A minibinder against a Sphingomonas thermonuclease family protein

The surface that the binder covers on this Sphingomonas thermonuclease family protein is made of several strands, a short helix and the loops around them. The binder has 70 residues and meets it with two helices and a short strand between them. All structures and outcomes here are computed, and none has been measured.

Target sequence: MRVIDGDTFDIDGERVRIWGIDAPDKPEAMKRAAGRRAAAIIEQEGLTCSTSLAANVALRTGKMCPSSLTSYGRKNAQCRLNRTGEDFGNRMIREGFAVSYKRYDCGFYDELMSKAKLTRSGLWRSYPAQMAKLAELRSRSAKGRY

Starting binder: MRFIRTPEARRAYRDFIRALREFLHFLRNAGKPLSVPGTEGERRAIIRRDFREQRRALRFFLRRFLRSLR

Backbone model:
């Protein structure tokens, strides 16, 4: 397994993008912090990715969110930690190493992200302005922005 | 579908078709999960959980679509 950043990994020659979250890709120190935490969690607890998207999001929100079964060279996936069954995106959000990607998550992570921000978890403590900027960027409407 | 006339029914149909597509995609890949690291038992438990959630979601959107036709 190779960690590209906090929301993107190479597993068995397949590039997996974690659905519904965005980990920082700049500045480099923030990117590395999120990537290191992701790697540590996966190493300690194990990770299993289905290629299915967002079923529990659909049940929680009552609507199907935008999904991509594949994007160029990678899968958008929901992955679970083997030890606990916890959604990996959930773990990264609640520990403060990713933000909700509102274009894709239909608000699924909103409450959890708000709590991580309020408790100053992870990068909300060490890079508060940069995390706020990232969260704002990813809170914008589904006008076709990445 | 000609009997799908209201905006609500069209949205419910679209959401059901998306849910069906997600379920079928899951079934195609459930035999080959990407995993790091874990036992076969752990991987199977995760896949069974995901199957149940996918089935619940599909059932939910099917019911909502059928209701929208009344």
């Amino acid at each position: 397994m190779r960690v590209i950043d906090g929301d993107t990994f190479d597993i068995d020659g397949e590039r997996v993008r974690i659905w519904g979250i965005d980990a920082p890709d700049k500045p480099e120190a923030m990117k590395r912090a999120a990537g290191r935490r992701a790697a540590a969690i996966i190493e300690q607890e194990g990770l299993t990715c289905s290629t299915s998207l967002a079923a529990n999001v659909a049940l929680r929100t009552g609507k199907m969110c935008p999904s991509s079964l594949t994007s160029y060279g990678r899968k958008n996936a929901q992955c679970r930690l083997n030890r606990t069954g916890e959604d990996f995106g959930n773990r990264m959000i609640r520990e403060g190493f990713a933000v909700s990607y509102k274009r894709y998550d239909c608000g699924f992570y909103d409450e959890l992200m708000s709590k991580a921000k309020l408790t100053r978890s992870g990068l909300w403590r060490s890079y508060p302005a940069q995390m706020a900027k990232l969260a704002e960027l990813r809170s914008r409407s589904a006008k076709g922005r990445y | 579908m000609r009997f799908i006339r209201t905006p609500e029914a069209r949205r419910a149909y679209r959401d059901f078709i998306r849910a069906l597509r997600e379920f079928l995609h899951f079934l195609r890949n459930a035999g080959k999960p990407l995993s790091v690291p874990g036992t076969e038992g752990e991987r199977r438990a995760i896949i069974r959980r995901d199957f149940r959630e996918q089935r619940r979601a599909l059932r939910f959107f099917l019911r909502r679509f059928l209701r929208s036709l009344r």

At the outset, the binder's strand pairs with the target's backbone at L47 and C49. The binder's first helix runs past target residues S50 to L53 and on to M64. Its second helix crosses the target's T48 and R80, then reaches the stretch from A55 to M64. Each round makes substitutions in the parent, meaning the best design so far, and is compared with it.

Round 1. Judged against the parent, A to P at position 19, V to M at position 36 and R to Y at position 43 together confer greatly diminished predicted binding. No reliable complex emerges, so only the old contacts can guide us. The binder's A19 rests on target M64 from within a helix, which proline could distort. Its V36 fits against target M1, I11 and I42, where methionine may be too long, while its R43 only grazes target T48. The parent is retained.

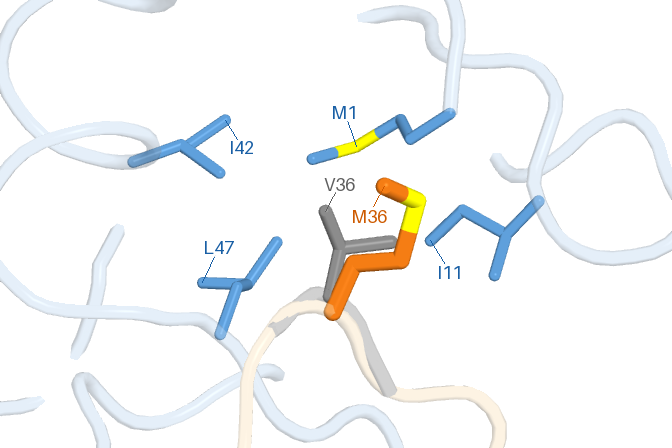
V to M at binder position 36 near target M1, I11, I42 and L47, with the old side chain gray, the new one orange and the target's residues blue. Here and below, any dashes link polar atoms that lie close in one sampled model; the text counts only contacts that most of the models share.

Round 2. Bearing F to Y at position 26 and L to H at position 34, the binder is predicted to bind less strongly. Tyrosine keeps the contact with target S52 but loses S50. The binder's L34 lay against target I11 and E14 and shared a backbone hydrogen bond with C49, whereas histidine loses that bond and merely brushes the surface. The neighboring binder S35 also loses its hydrogen bonds. A polar ring at position 34 may unsettle the strand pairing, and neither substitution is kept.

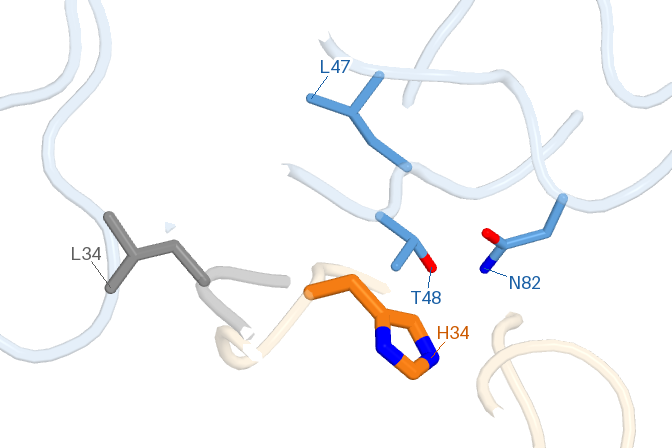
L to H at binder position 34 with target L47, T48 and N82, the old binder laid onto the new pose.

Round 3. The predicted affinity conferred by D to Q at position 15 and V to L at position 36 trails that of the parent. In the parent, D15 lies on target M64 and V36 anchors the paired strand. The variant cannot be placed with confidence, so its contacts offer no explanation. Valine branches close to the backbone and favors strands, which leucine does less well, but that cause is conjecture. The parent stays.

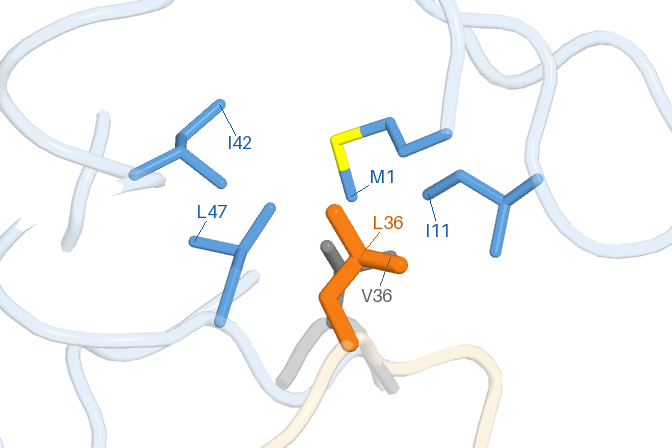
V to L at binder position 36, shown with target M1, I11, I42 and L47.

Round 4. For D to E at position 15 and R to E at position 56, the predicted consequence for complex formation is little or no difference. The binder's E15 still lies on target M64 and now also hydrogen bonds to its backbone. Its E56 largely gives up the contact that arginine made with target L59. Either these changes offset one another or neither matters much. They are not carried forward.

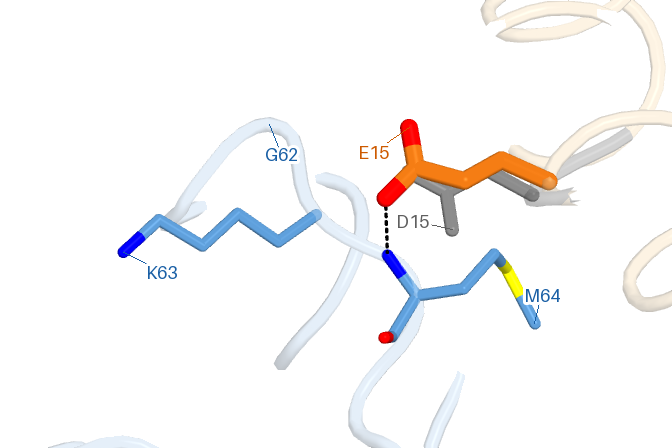
D to E at binder position 15 beside target G62, K63 and M64.

Round 5. Judged against the parent, I to V at position 46 and F to D at position 61 confer much weaker predicted binding, with no dependable pose. The binder's I46 sits on target T48 and R80, and valine only trims it by a methyl group. Its F61 spreads over target A58, G62, K63 and M64. Aspartate replaces that broad nonpolar face with a small charged group that is costly to bury, making it the likelier cause. The parent is unchanged.

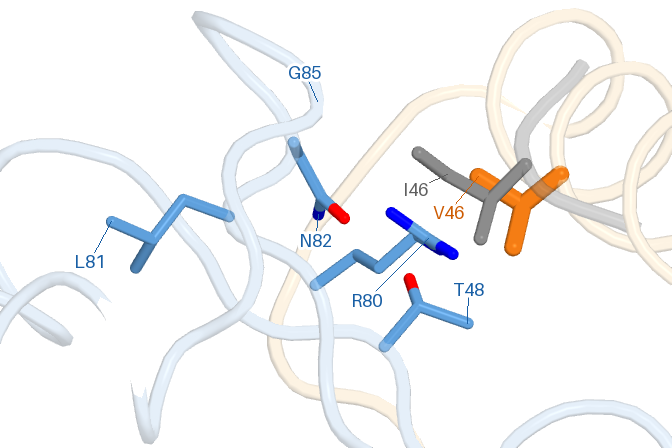
I to V at binder position 46, with target T48, R80 and N82 among the residues drawn.

Round 6. Bearing L to I at position 34 and P to G at position 37, the binder is predicted to bind far more strongly. Isoleucine keeps the contacts with target I11 and E14 and the backbone bond to C49, and it also reaches V16. Glycine gives up proline's contact with target G46 but keeps the backbone bond to N82. Elsewhere, binder R18 gains a hydrogen bond to the backbone of target C65, and binder S35 loses its bonds to L47 and T48. Plausibly isoleucine suits the strand and fills the nonpolar patch better while glycine relaxes the loop, though their shares cannot be separated. This design becomes the parent.

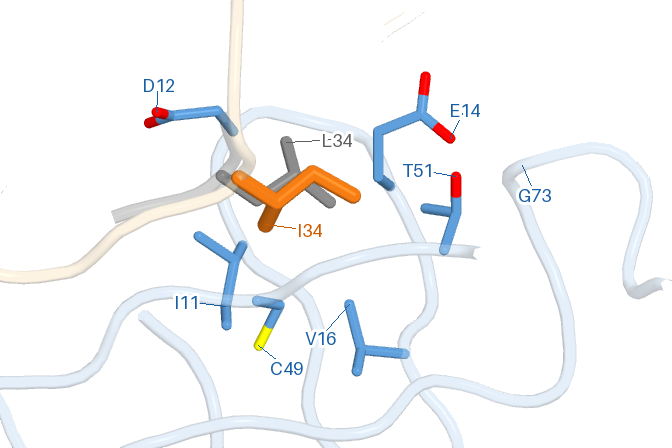
L to I at binder position 34 among target I11, E14, V16 and C49.

Round 7. The predicted affinity conferred by I to V at position 46, D to M at position 50 and Q to H at position 54 exceeds that of the parent. Valine still covers target T48 and R80, which strengthens the suspicion against aspartate in round 5. Methionine trades a salt bridge with target R80 for packing on S50 and R80. Histidine trades hydrogen bonds to target S52 and L53 for packing on S52, and remains against A55. Binder E22 and F26 gain backbone-mediated bonds to target S52, and binder V36 gains one to N82 while leaving I11 and I42. Close packing may serve this surface better than the polar pairs it replaces. All three substitutions pass into the new parent.

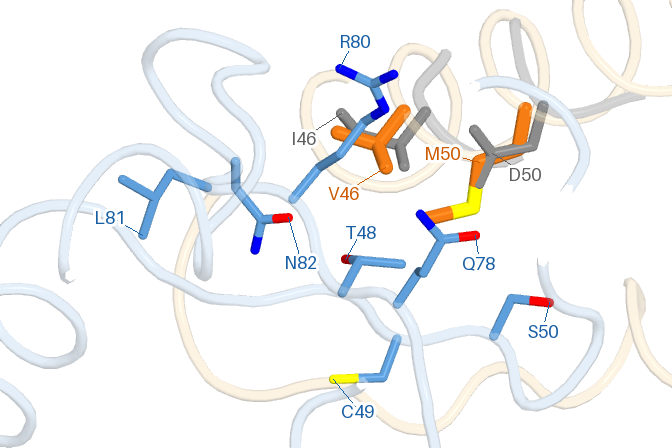
I to V at binder position 46 and D to M at position 50, over target T48, S50 and R80.

Round 8. For S to R at position 35, V to L at position 36 and G to H at position 37, the predicted consequence is a large loss of binding. Arginine only skims target T48, on which serine packed. Yet leucine adds contacts with target I11, I42 and L47, and histidine reaches I42 and hydrogen bonds to E43. Farther away, binder R18, R49 and H54 each lose a contact. The added bulk may shift the helices, so more local contact need not mean a better complex. The parent is retained.

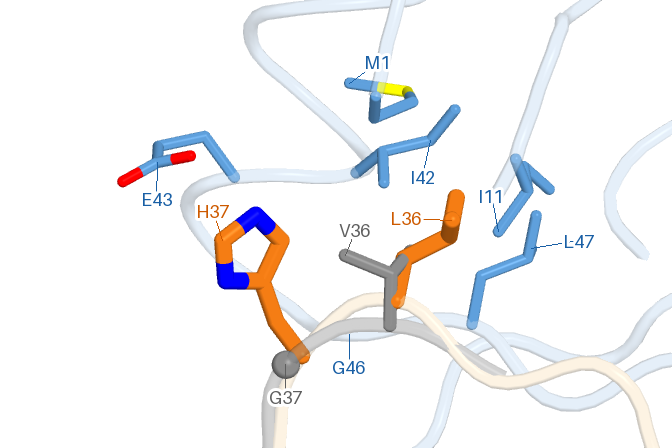
V to L at binder position 36 and G to H at position 37, near target M1, I11, I42 and E43.

Round 9. Judged against the parent, S to T at position 35, R to A at position 44 and F to L at position 60 confer essentially no change in predicted binding. Threonine stays on target T48 and adds hydrogen bonds to it and to the L47 backbone. Binder position 44 makes no lasting contact in either form, and leucine is looser against target G62 than phenylalanine. These positions appear to accept such changes, and none is adopted.

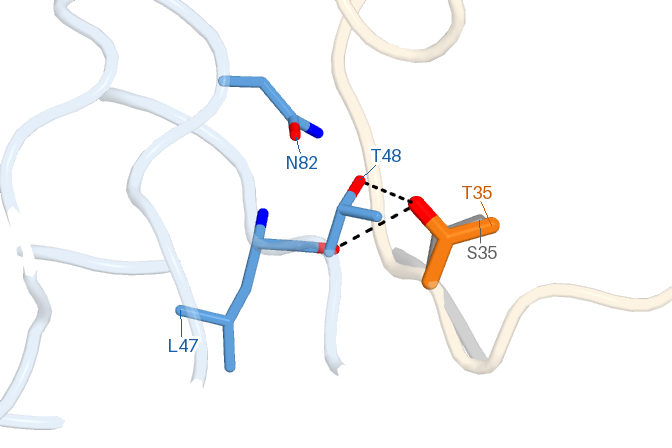
S to T at binder position 35 next to target L47, T48 and N82.

Round 10. Bearing D to A at position 15, R to G at position 18 and R to K at position 49, the binder is predicted to bind with about the same strength. Alanine and glycine scarcely reach target M64, and arginine's hydrogen bonds to the M64 and C65 backbone disappear. Lysine remains near the like-charged target R80 but loses the packing there and the bond to G85. That so much can go suggests these contacts are peripheral. The parent stays.

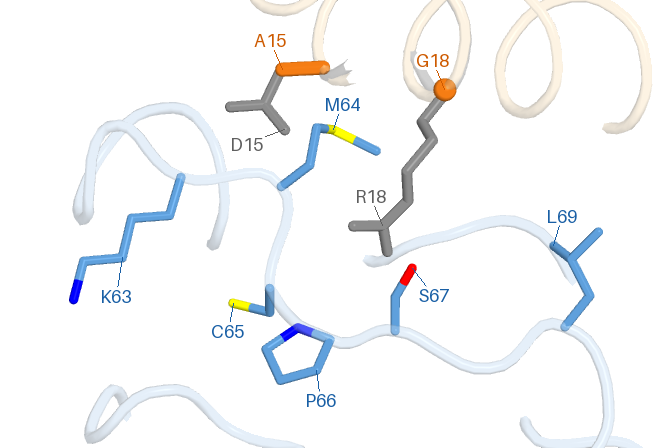
R to G at binder position 18 and D to A at position 15, by target M64, C65 and P66.

Round 11. The predicted affinity conferred by F to K at position 26 and F to W at position 61 trails that of the parent. Lysine stays against target S52 but exchanges the backbone bond there for a hydrogen bond to S50. Tryptophan retains target A58, K63 and M64 but loses G62. The larger ring may sit less snugly, or the charged lysine may cover the surface less well. Both are discarded.

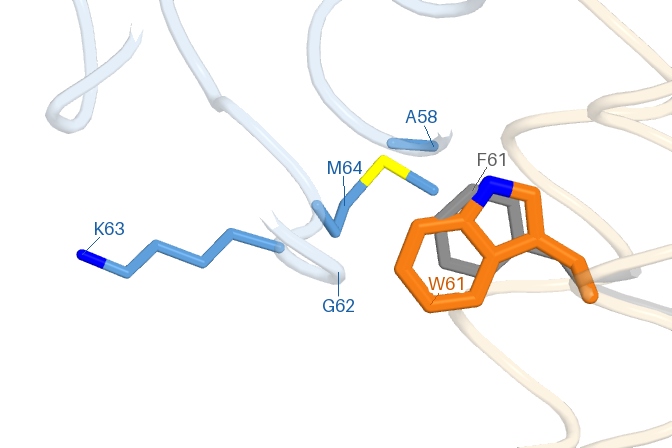
F to W at binder position 61 against target A58, G62, K63 and M64.

Round 12. For H to R at position 25, I to F at position 47 and F to M at position 60, the predicted consequence is no appreciable difference in binding. Arginine bonds to both the side chain and backbone of target T51, but drops histidine's packing on S52. Phenylalanine loses isoleucine's contact with target T48, while methionine keeps G62 and adds L59. Gains and losses seem to balance, and the parent continues.

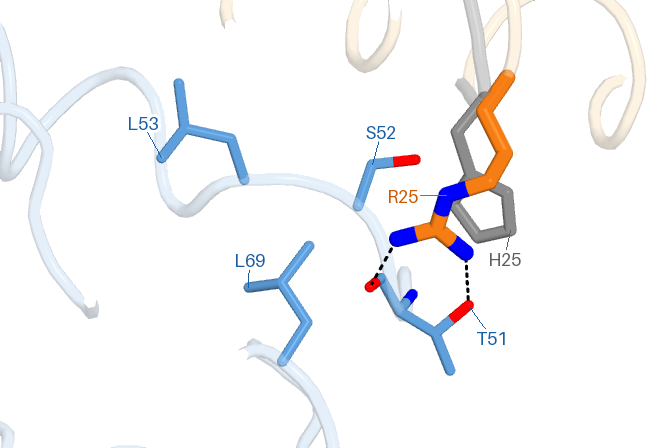
H to R at binder position 25 alongside target T51, S52 and L53.

Round 13. Judged against the parent, G to Q at position 37 and R to T at position 43 confer diminished predicted binding. Binder position 43 has only glancing contact with target T48 and N82, before and after. Glutamine makes little contact of its own, and the backbone bonds from binder positions 36 and 37 to target N82 both vanish. Although binder S35 regains its hydrogen bonds, the loop may need glycine's freedom to lie close. Neither substitution is kept.

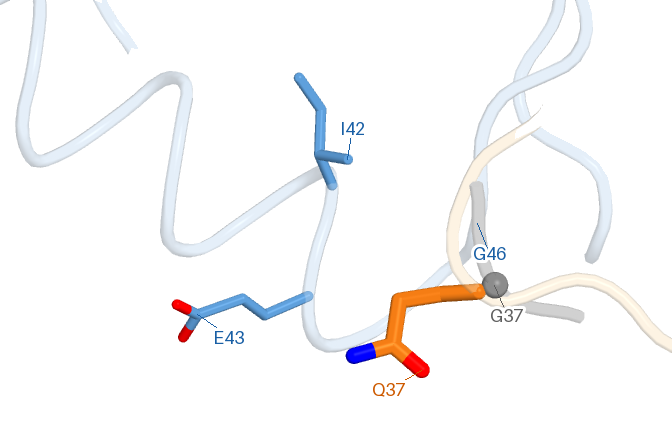
G to Q at binder position 37 near target I42, E43 and G46.

Round 14. Bearing R to E at position 18, I to Y at position 34 and F to L at position 61, the binder is predicted to bind less strongly. Glutamate loses the bonds to the target's M64 and C65 backbone, a loss tolerated in round 10. Tyrosine preserves the strand pairing and reaches target K75, but no longer packs on V16 or C49. Leucine holds only target M64 from the patch that phenylalanine covered. Poorer nonpolar fit at binder positions 34 and 61 is the likely reason, and the parent stands.

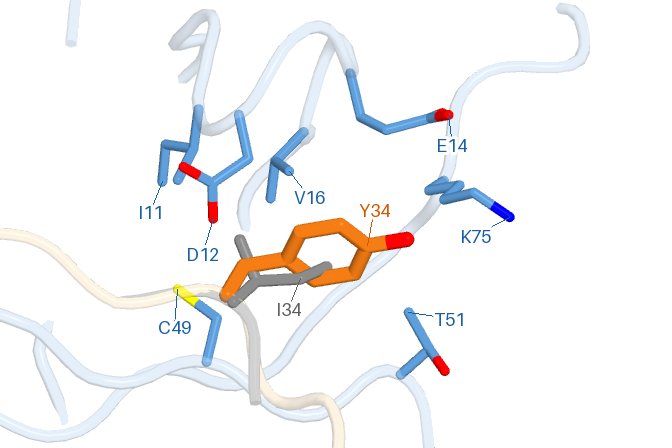
I to Y at binder position 34 with target I11, E14, V16, C49 and K75.

Round 15. The predicted affinity conferred by P to K at position 33 and I to K at position 34 trails that of the parent. The binder's K33 lies on target S50, where proline only brushed T48. Its K34 keeps the strand pairing and forms a salt bridge with target E14, but gives up packing on V16 and C49. The charge pair apparently does not repay the lost packing, though removing proline may also loosen the loop. The parent is retained.

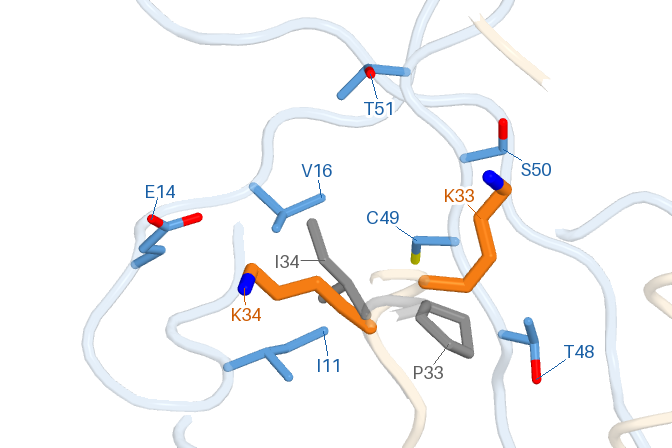
I to K at binder position 34 and P to K at position 33, near target E14, V16, C49 and S50.

Round 16. For A to E at position 19 and R to V at position 49, the predicted consequence is little or no difference in binding. Glutamate, like alanine, has only slight contact with the target around M64. Valine still packs on target R80 and removes the like-charge pairing, but forfeits the hydrogen bond to G85. These effects may cancel, and neither substitution is adopted.

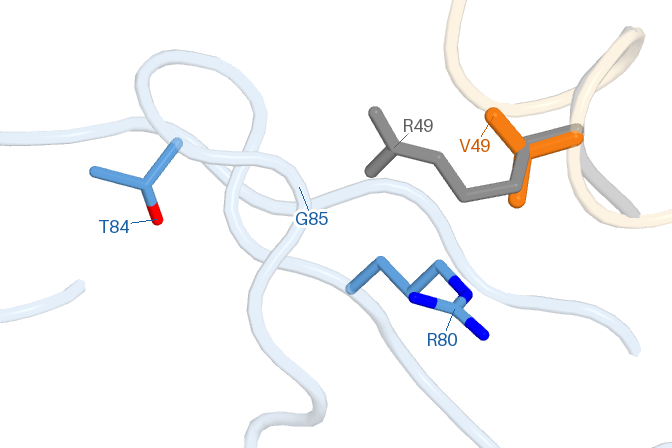
R to V at binder position 49 beside target R80, T84 and G85.

The best design overall comes from round 7. It carries I34, G37, V46, M50 and H54, has a confidently modelled interface, and is predicted to bind far more strongly than the starting binder.

Final binder: MRFIRTPEARRAYRDFIRALREFLHFLRNAGKPISVGGTEGERRAVIRRMFREHRRALRFFLRRFLRSLR

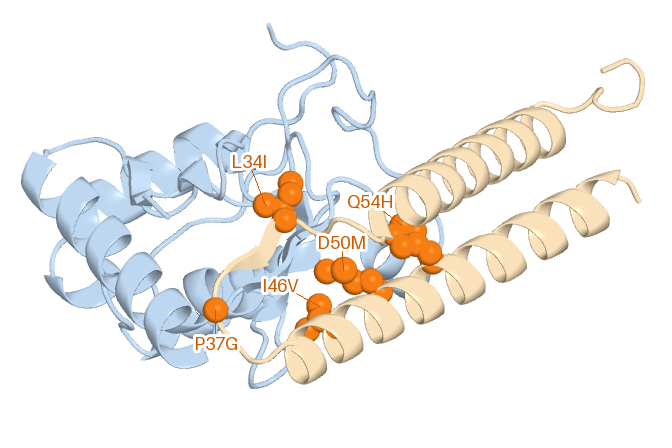
The whole final complex, with the target pale blue, the binder pale orange and the side chains that differ from the start as orange spheres.

What does this target want from a binder? Since substitutions always came in groups, each preference is an inference. The predictions favor a strand paired with the target's L47 and C49, with a branched aliphatic side chain, best isoleucine, at binder position 34 against target I11, E14 and V16. They favor a small hydroxyl side chain at binder position 35, valine at 36, and glycine at 37 beside target N82.

On the helices, the predictions favor nonpolar cover of target T48, S50 and R80 by binder V46 and M50, with binder E53 supplying a salt bridge to R80. They also favor binder H54 and F26 against target S52, and phenylalanine at binder position 61 across target A58 and G62 to M64. Binder positions 15, 18, 25, 44, 47, 49, 56 and 60 look more permissive.

The predictions disfavor polar rings or charge at position 34, extra bulk at 35 to 37, replacement of the phenylalanine at 26 or 61, and probably proline within the first helix. Throughout, they favor a close nonpolar fit and preserved backbone bonds over added side-chain hydrogen bonds or salt bridges.